The surface we are looking at belongs to human Protein C10. It is built mostly from helices, with leucines, methionines and phenylalanines set among charged and polar side chains, and a minibinder of 63 residues was modelled across it.

Here is the target: ASASTQPAALSAEQAKVVLAEVIQAFSAPENAVRMDEARDNACNDMGKMLQFVLPVATQIQQEVIKAYGFSCDGEGVLKFARLVKSYEAQDPEIASLSGKLKALFLPPMTLPPHGPAAGGSVAAS

And here is the starting binder: PSRRERRALLLFFRRILRRLRRAPRSERRRYRIPVRIPVTYLGDPGDPEIQRVAARIRAVVNN

A model of the two together, with the target as the first chain:
């Protein structure tokens, strides 16, 4: 076969442009407020995290990537995520940018020393 | 450090998995695609334990 046998995808250079725009969209004041409110509503509860944080994060990505030929739904965002992942190992700039995006999904506060979870820290009551 | 970040990621994925296993089917169906997005971004193909938990999350939401 002379045609491509793999799904068509953005080049690594194009993926960097889109990824940078996604990260910048999360920094826009209205979107940062939406994410902060969603995280506050989640209150470290995984069910509420799935219910409140994931839809906001998905919508923000959808609005950016639709301009680049991705469907305006969760499938489009998933396809974009797979594309970014496919370039991550061999492109340090994509790895750096995707690291910023990954931080948006992880629980707040990477593990600086803080007391034990619920049991230990509330012992001061 | 990256060891602490790895542990935090495993805890996060395991909490997702546990929550989804206990969720009603209608809720799992709602999350089918949205849950796979962070799992894709955060997954680590070089870490078998992370890969195994990620695969289990995908299996639960596709069912």
């Amino acid at each position: 076969a002379s045609a491509s046998t793999q799904p068509a995808a953005l080049s690594a250079e194009q993926a960097k442009v889109v990824l940078a725009e996604v990260i910048q969209a999360f920094s826009a004041p209205e979107n940062a407020v939406r994410m902060d409110e969603a995280r506050d509503n989640a209150c470290n509860d995984m069910g509420k995290m799935l219910q409140f944080v994931l839809p906001v994060a998905t919508q923000i990505q959808q609005e950016v990537i639709k301009a680049y030929g991705f469907s305006c739904d969760g499938e489009g965002v998933l396809k974009f995520a797979r594309l970014v992942k496919s370039y991550e190992a061999q492109d340090p700039e994509i790895a750096s940018l995707s690291g910023k995006l990954k931080a948006l999904f992880l629980p707040p506060m990477t593990l600086p020393p803080h007391g034990p979870a619920a049991g230990g820290s509330v012992a001061a009551s | 450090p990256s060891r602490r970040e790895r542990r935090a990621l495993l805890l996060f994925f395991r909490r997702i998995l546990r929550r989804l296993r206990r969720a009603p089917r209608s809720e799992r169906r709602r999350y089918r695609i949205p849950v796979r997005i962070p799992v894709t971004y955060l997954g680590d193909p070089g870490d078998p334990e992370i890969q195994r938990v990620a695969a289990r999350i995908r299996a639960v939401v596709n069912n």

Every structure and change in binding I describe came from a computer prediction, with nothing observed at the bench. Each design was compared with the best so far, which I'll call the parent sequence. The swaps were always in the binder.

## Design 1: R4W

Let's begin in the binder's first helix, where R4 rested against the target's L111. Swapping it for tryptophan had a neutral predicted effect, so the parent sequence stayed. The ring lay against the target's P112 instead, apparently trading one nonpolar contact for another.

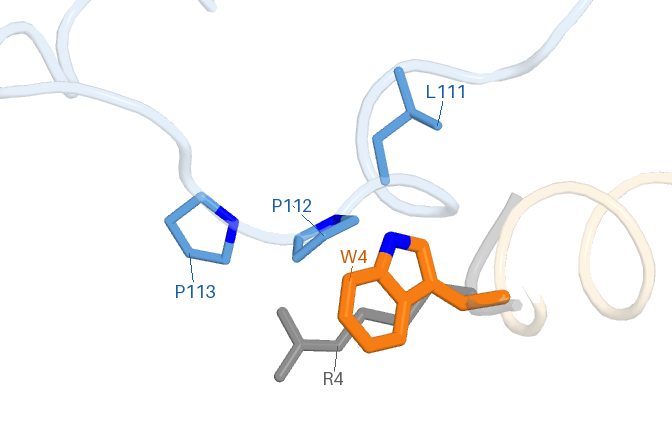
R4W near target L111, P112 and P113, with the old side chain in gray, the new one in orange and target residues in blue. Each close-up shows one of several predicted models, with close polar atoms joined by dashes; the text follows the consensus of the predictions, so the two can differ.

## Design 2: V35F

In the second helix, V35 only grazed the target's L50 and L54. Phenylalanine there was disfavored by the calculation and dropped. It did reach both leucines, but the binder's I16 and R19 lost contact with the target's M46. Perhaps making room for the ring displaced the first helix.

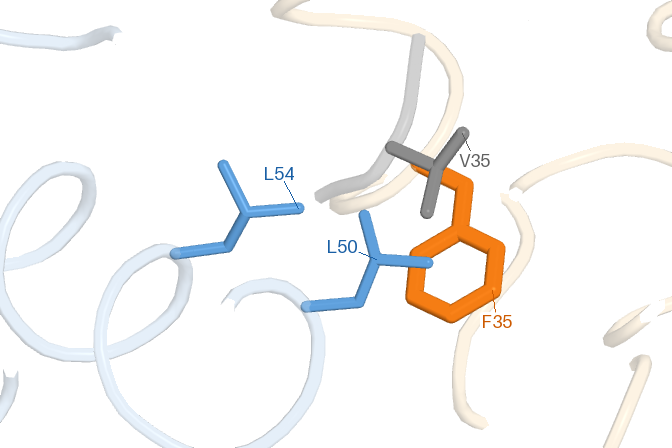
V35F beside target L50 and L54.

## Design 3: F12M

Back in the first helix, F12 touched the target's M46, L106 and P107. Methionine was predicted to be harmless, but offered no gain and was not kept. It met the target's M46 and F105, so a flexible hydrophobic chain seemed able to stand in for the ring.

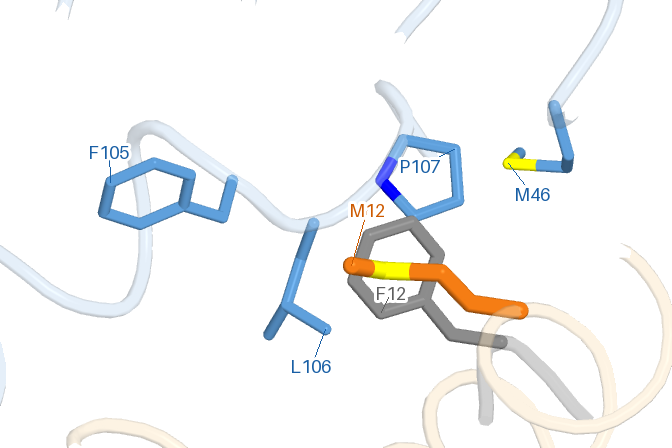
F12M with target M46, F105, L106 and P107.

## Design 4: I33H

Histidine replaced I33, which lay in the second helix against the target's G74, E75 and L78. The design ran level with the parent sequence in silico and was set aside. Histidine gave up L78 and hydrogen bonded to E75, changes that may have cancelled out.

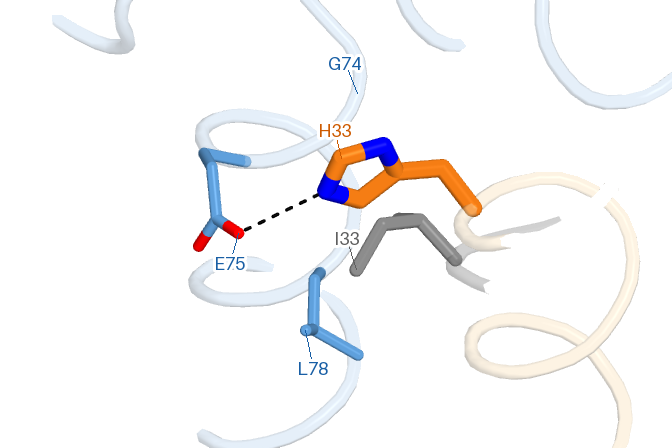
I33H with target G74, E75 and L78.

## Design 5: P34I

Next door, P34 leaned on the target's L54 and was swapped for isoleucine. The calculation was indifferent, and proline stayed. Isoleucine touched the target's P55 instead. You might expect a helix to benefit from losing a proline, but here that alone did not appear to be enough.

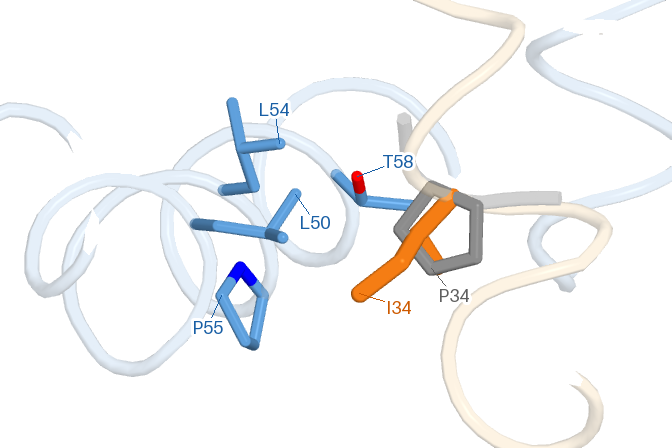
P34I among target L50, L54, P55 and T58.

## Design 6: Y31N and T40I

Now take a pair of swaps in the second helix. Y31, which touched the target's L50 and Q51 and hydrogen bonded to the Q51 backbone, became asparagine. T40, against the target's A81 and R82, became isoleucine.

The predicted effect was strongly negative, and both were discarded. Asparagine retained only L50, while isoleucine kept its neighbors and added the target's K85. A polar amide against leucine may have been costly, or a greasy side chain among positive charges, but this design could not separate them.

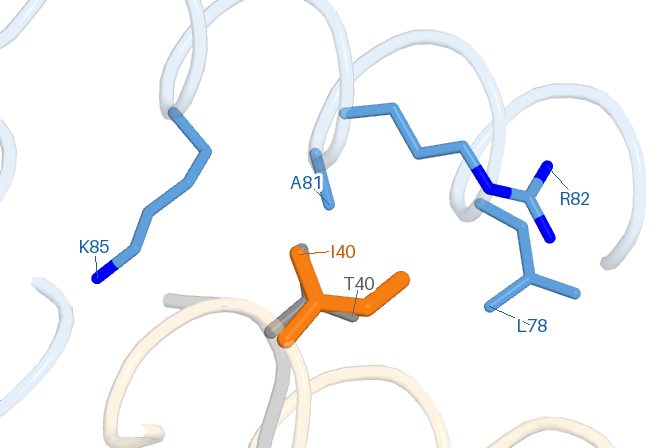
T40I with target L78, A81, R82 and K85.

## Design 7: Y41V

Near the end of the second helix, Y41 nestled among the target's A81, V84, L101 and F105 and hydrogen bonded to its Q61. With valine there, the design underperformed in silico, so tyrosine stayed.

Valine kept a backbone hydrogen bond to the target's K85 and touched its L101, K102 and F105, but lost Q61, A81 and V84. It was probably too short to fill the pocket, and its side chain cannot hydrogen bond.

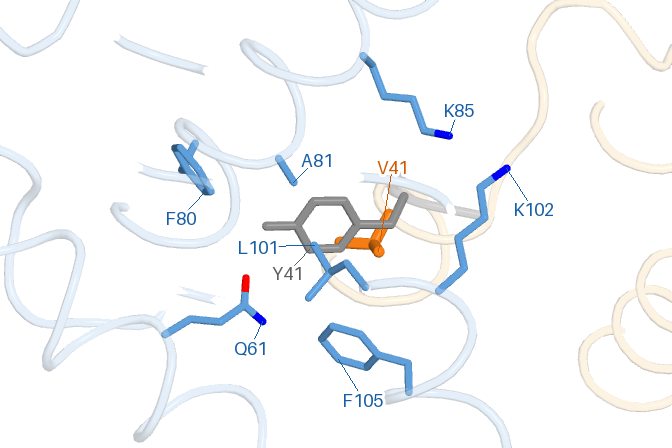
Y41V among target Q61, F80, A81, K85, L101, K102 and F105.

## Design 8: F12L

We return to F12 and its target partners M46, L106 and P107, this time with leucine. The calculation saw little difference, and the parent sequence stood. Leucine touched only M46, which suggests that the ring's wider reach was dispensable.

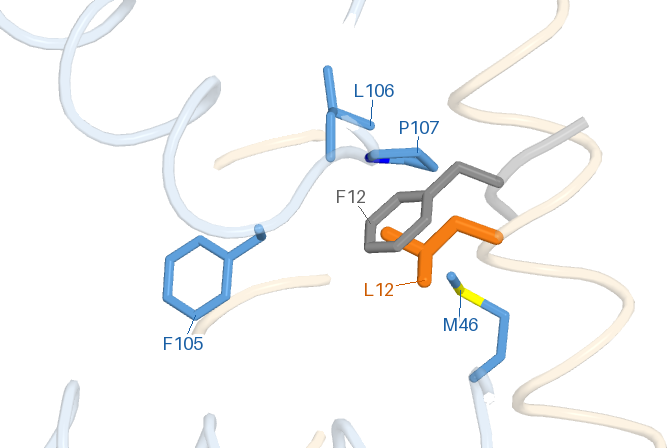
F12L with target M46, F105, L106 and P107.

## Design 9: R36L

R36, in the second helix, lay against the target's L78 and close to its R82. Leucine here was favored by the calculation and entered the parent sequence.

Why might that be? Leucine preserved the contact with L78 while removing a positive charge from beside another positive charge. Relief of that repulsion is the likely explanation, since no new contact appeared.

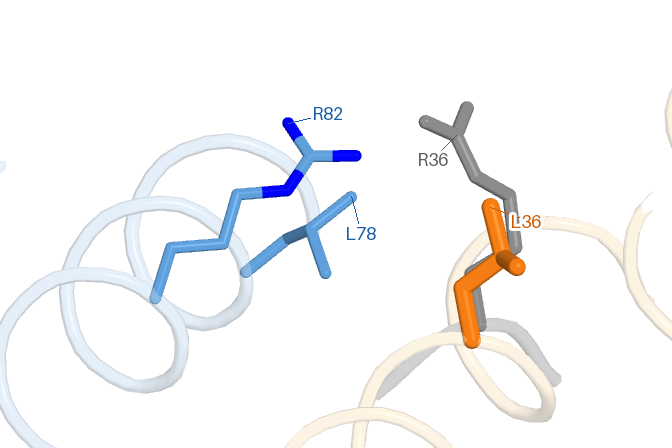
R36L beside target L78 and R82.

## Design 10: P34H

In this new parent sequence, P34 only brushed the target's L54 and T58. Histidine in its place was predicted to be helpful, and was carried forward.

Its ring settled against the target's L54, P55 and T58 and hydrogen bonded to T58. Nearby, the binder's R32 gained a salt bridge to the target's E75. Recall that isoleucine made no difference here, albeit in the earlier background, so histidine's shape and polarity probably mattered more than the removal of proline.

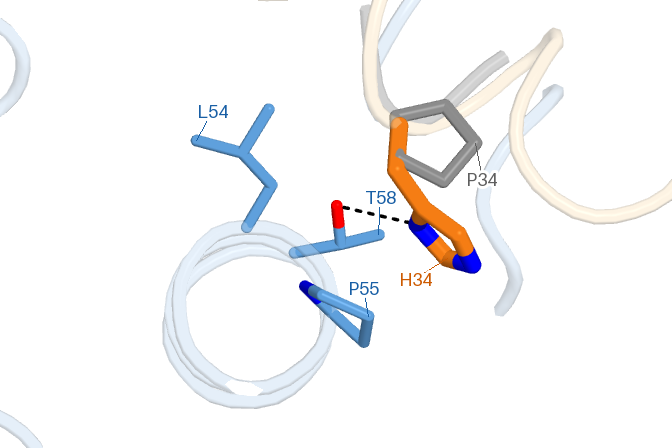
P34H with target L54, P55 and T58.

## Design 11: G43D

In the loop after the second helix, G43 made a backbone hydrogen bond to the target's K85. Swapping it for aspartate had essentially no predicted effect, and glycine remained. The backbone bond persisted, but no salt bridge formed. Putting an acid near a lysine did not guarantee that they would pair.

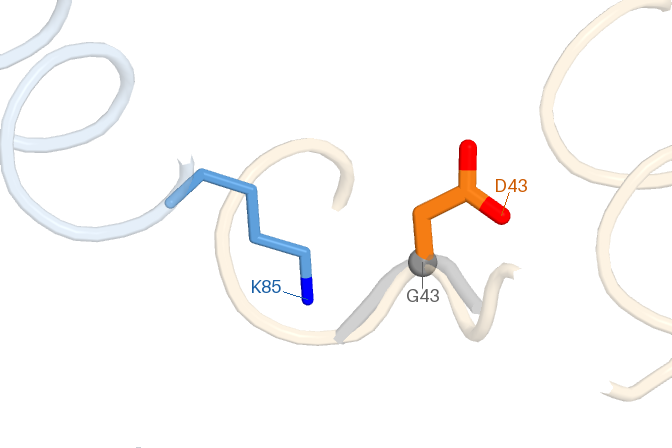
G43D beside target K85.

## Design 12: R19S and Y41W

Serine replaced R19, which stretched from the first helix across the target's M46, G47 and L50. Tryptophan replaced Y41, in the pocket between the target's Q61, A81, V84, L101 and F105. Together they matched the parent sequence in silico, and neither was adopted.

Serine touched M46 and hydrogen bonded to the G47 backbone. Tryptophan preserved tyrosine's contacts, including the Q61 hydrogen bond, and also reached the target's L19 and F80. The pocket seemed to accept a larger aromatic, though one swap could have masked the other.

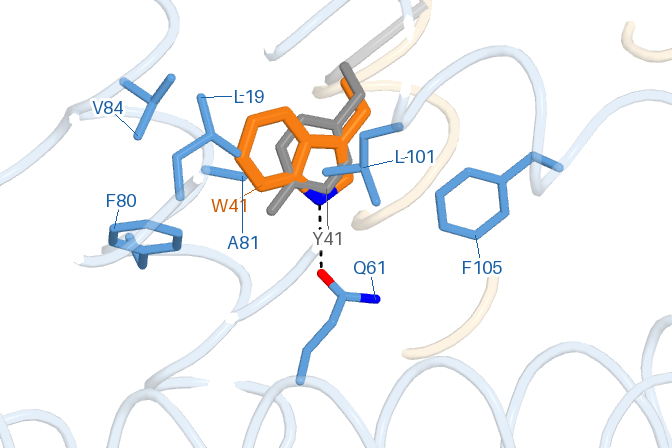
Y41W among target L19, Q61, F80, A81, V84, L101 and F105.

## Design 13: V60L

Over in the third helix, V60 had no lasting contact with the target. Leucine was neither favored nor disfavored, and was not retained. It too stayed off the interface, presumably why the calculation hardly responded.

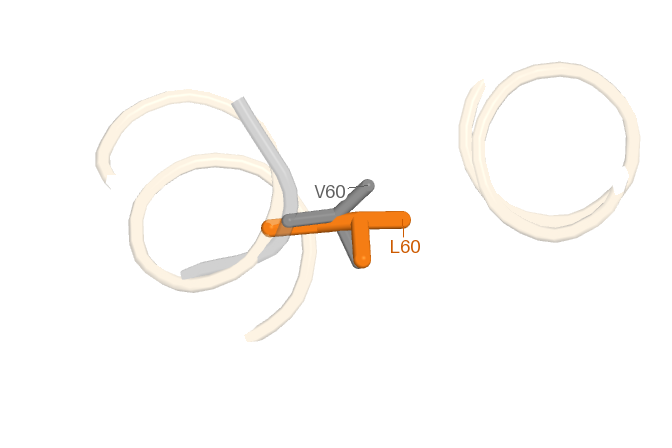
V60L, with no target residue close enough to be drawn.

## Design 14: R4L and I33L

Leucine went in both at R4, which skimmed the target's M109, T110 and L111, and at I33, which sat against its G74, E75 and L78. This design underperformed the parent sequence in silico and was dropped.

The binder's L4 found no stable partner, while L33 kept isoleucine's neighbors. Elsewhere, its F12 lost the target's M46 and L106. The first helix may have shifted, but the contacts don't tell us which swap was responsible.

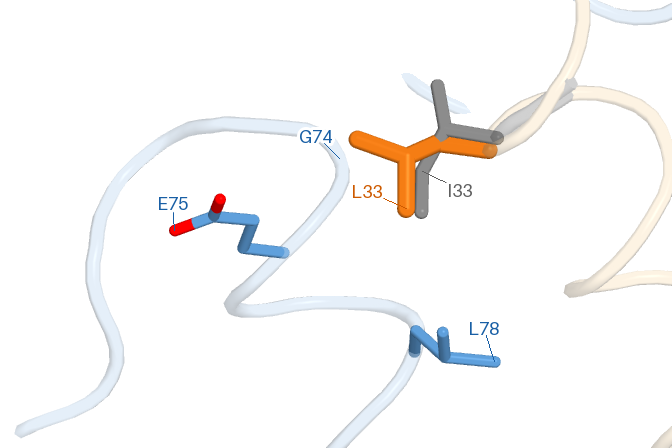
I33L with target G74, E75 and L78.

## Design 15: L9T and Y31V

L9, in the first helix and only just within reach of the target's L106, became threonine. Y31, against the target's L50 and Q51, became valine. The predicted effect was positive, and both swaps joined the parent sequence.

Threonine remained at the fringe of L106, and valine kept only L50, so the contacts don't explain the gain. Valine may suit that leucine better than asparagine did, but neither swap was tested alone.

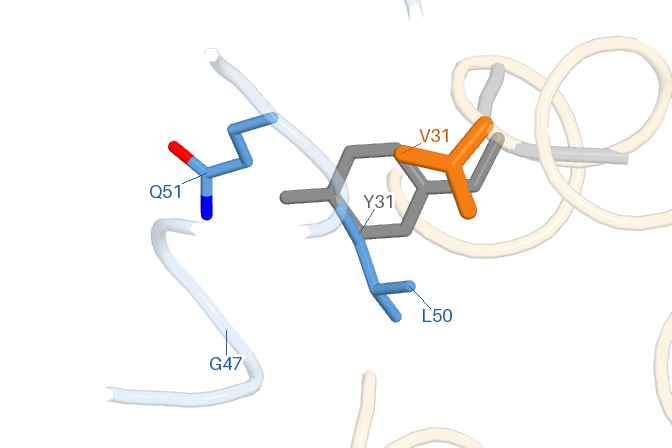
Y31V with target G47, L50 and Q51.

## Design 16: R19Y

R19 still lay across the target's M46, G47 and L50. Tyrosine there was predicted to be harmless but no better, so arginine stayed. The ring covered the same residues, suggesting that it and arginine's long hydrocarbon stem did similar work.

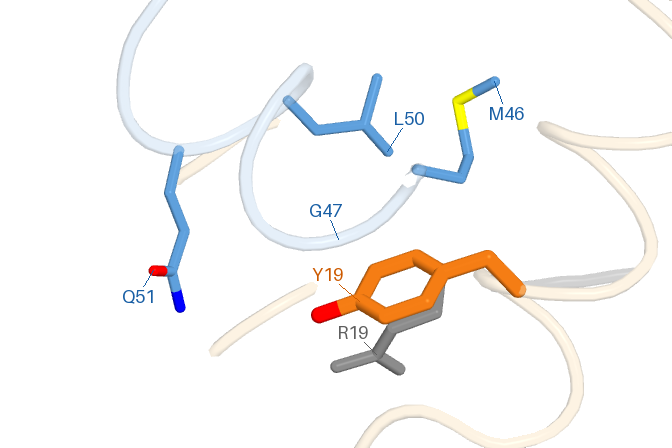
R19Y with target M46, G47, L50 and Q51.

## Design 17: T40D

T40, resting on the target's A81 and R82, was swapped for aspartate. The calculation had no clear preference, and the parent sequence held. Aspartate formed a salt bridge with R82 but lost A81, and the binder's Y41 lost the target's V84. Those losses, or the cost of stripping water from the charges, may have offset the new pairing.

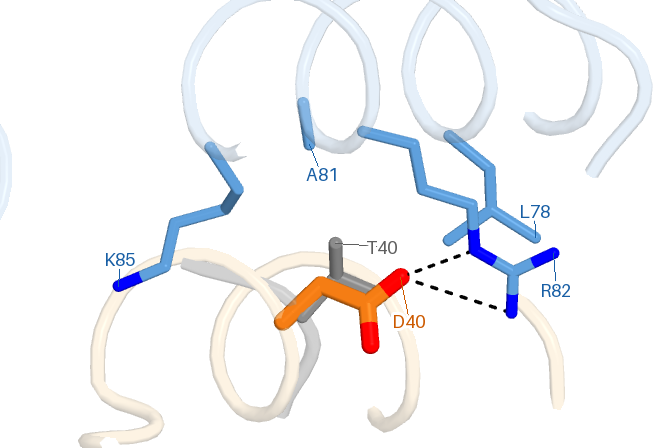
T40D with target L78, A81, R82 and K85.

## What this target wants

The best design overall was design 15, carrying L9T, Y31V, P34H and R36L. It far outperformed the start in silico, and its interface was predicted with confidence.

Here is its sequence: PSRRERRATLLFFRRILRRLRRAPRSERRRVRIHVLIPVTYLGDPGDPEIQRVAARIRAVVNN

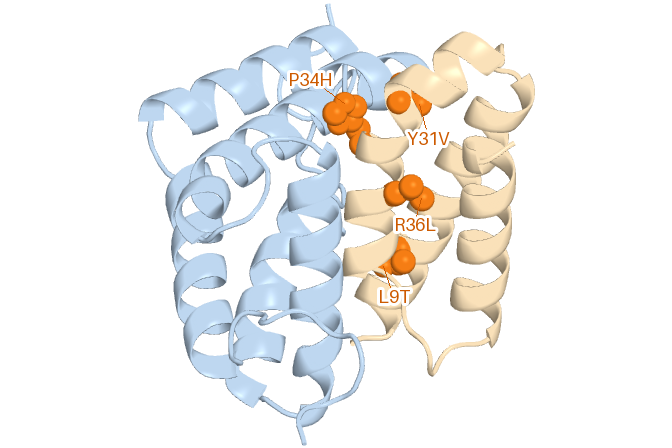
The whole final complex, with the target in pale blue, the binder in pale orange and the side chains changed by L9T, Y31V, P34H and R36L as orange spheres.

So what should you take away? The binder's second helix carried most of the modelled interface. The predictions favored a large aromatic at position 41, able to fill the pocket and hydrogen bond to the target's Q61. They favored histidine at 34, reaching the target's T58, and an uncharged, hydrophobic side chain at 36, against its L78. Valine at 31 was favored in company with threonine at 9. The binder's I37, P38 and L42 added nonpolar contacts, though they were never varied.

The first helix, covering the target's M46 and L50, looked more forgiving. Several hydrophobic side chains served at binder position 12, and either arginine or tyrosine at 19.

As for what to avoid, the predictions argued against a positive charge at 36 beside the target's R82, a small side chain like valine at 41, and a bulky ring at 35. They also disfavored R4L with I33L and, strongly, Y31N with T40I. An extra hydrogen bond or salt bridge was not always enough, so whenever you add one, ask what was given up to make it.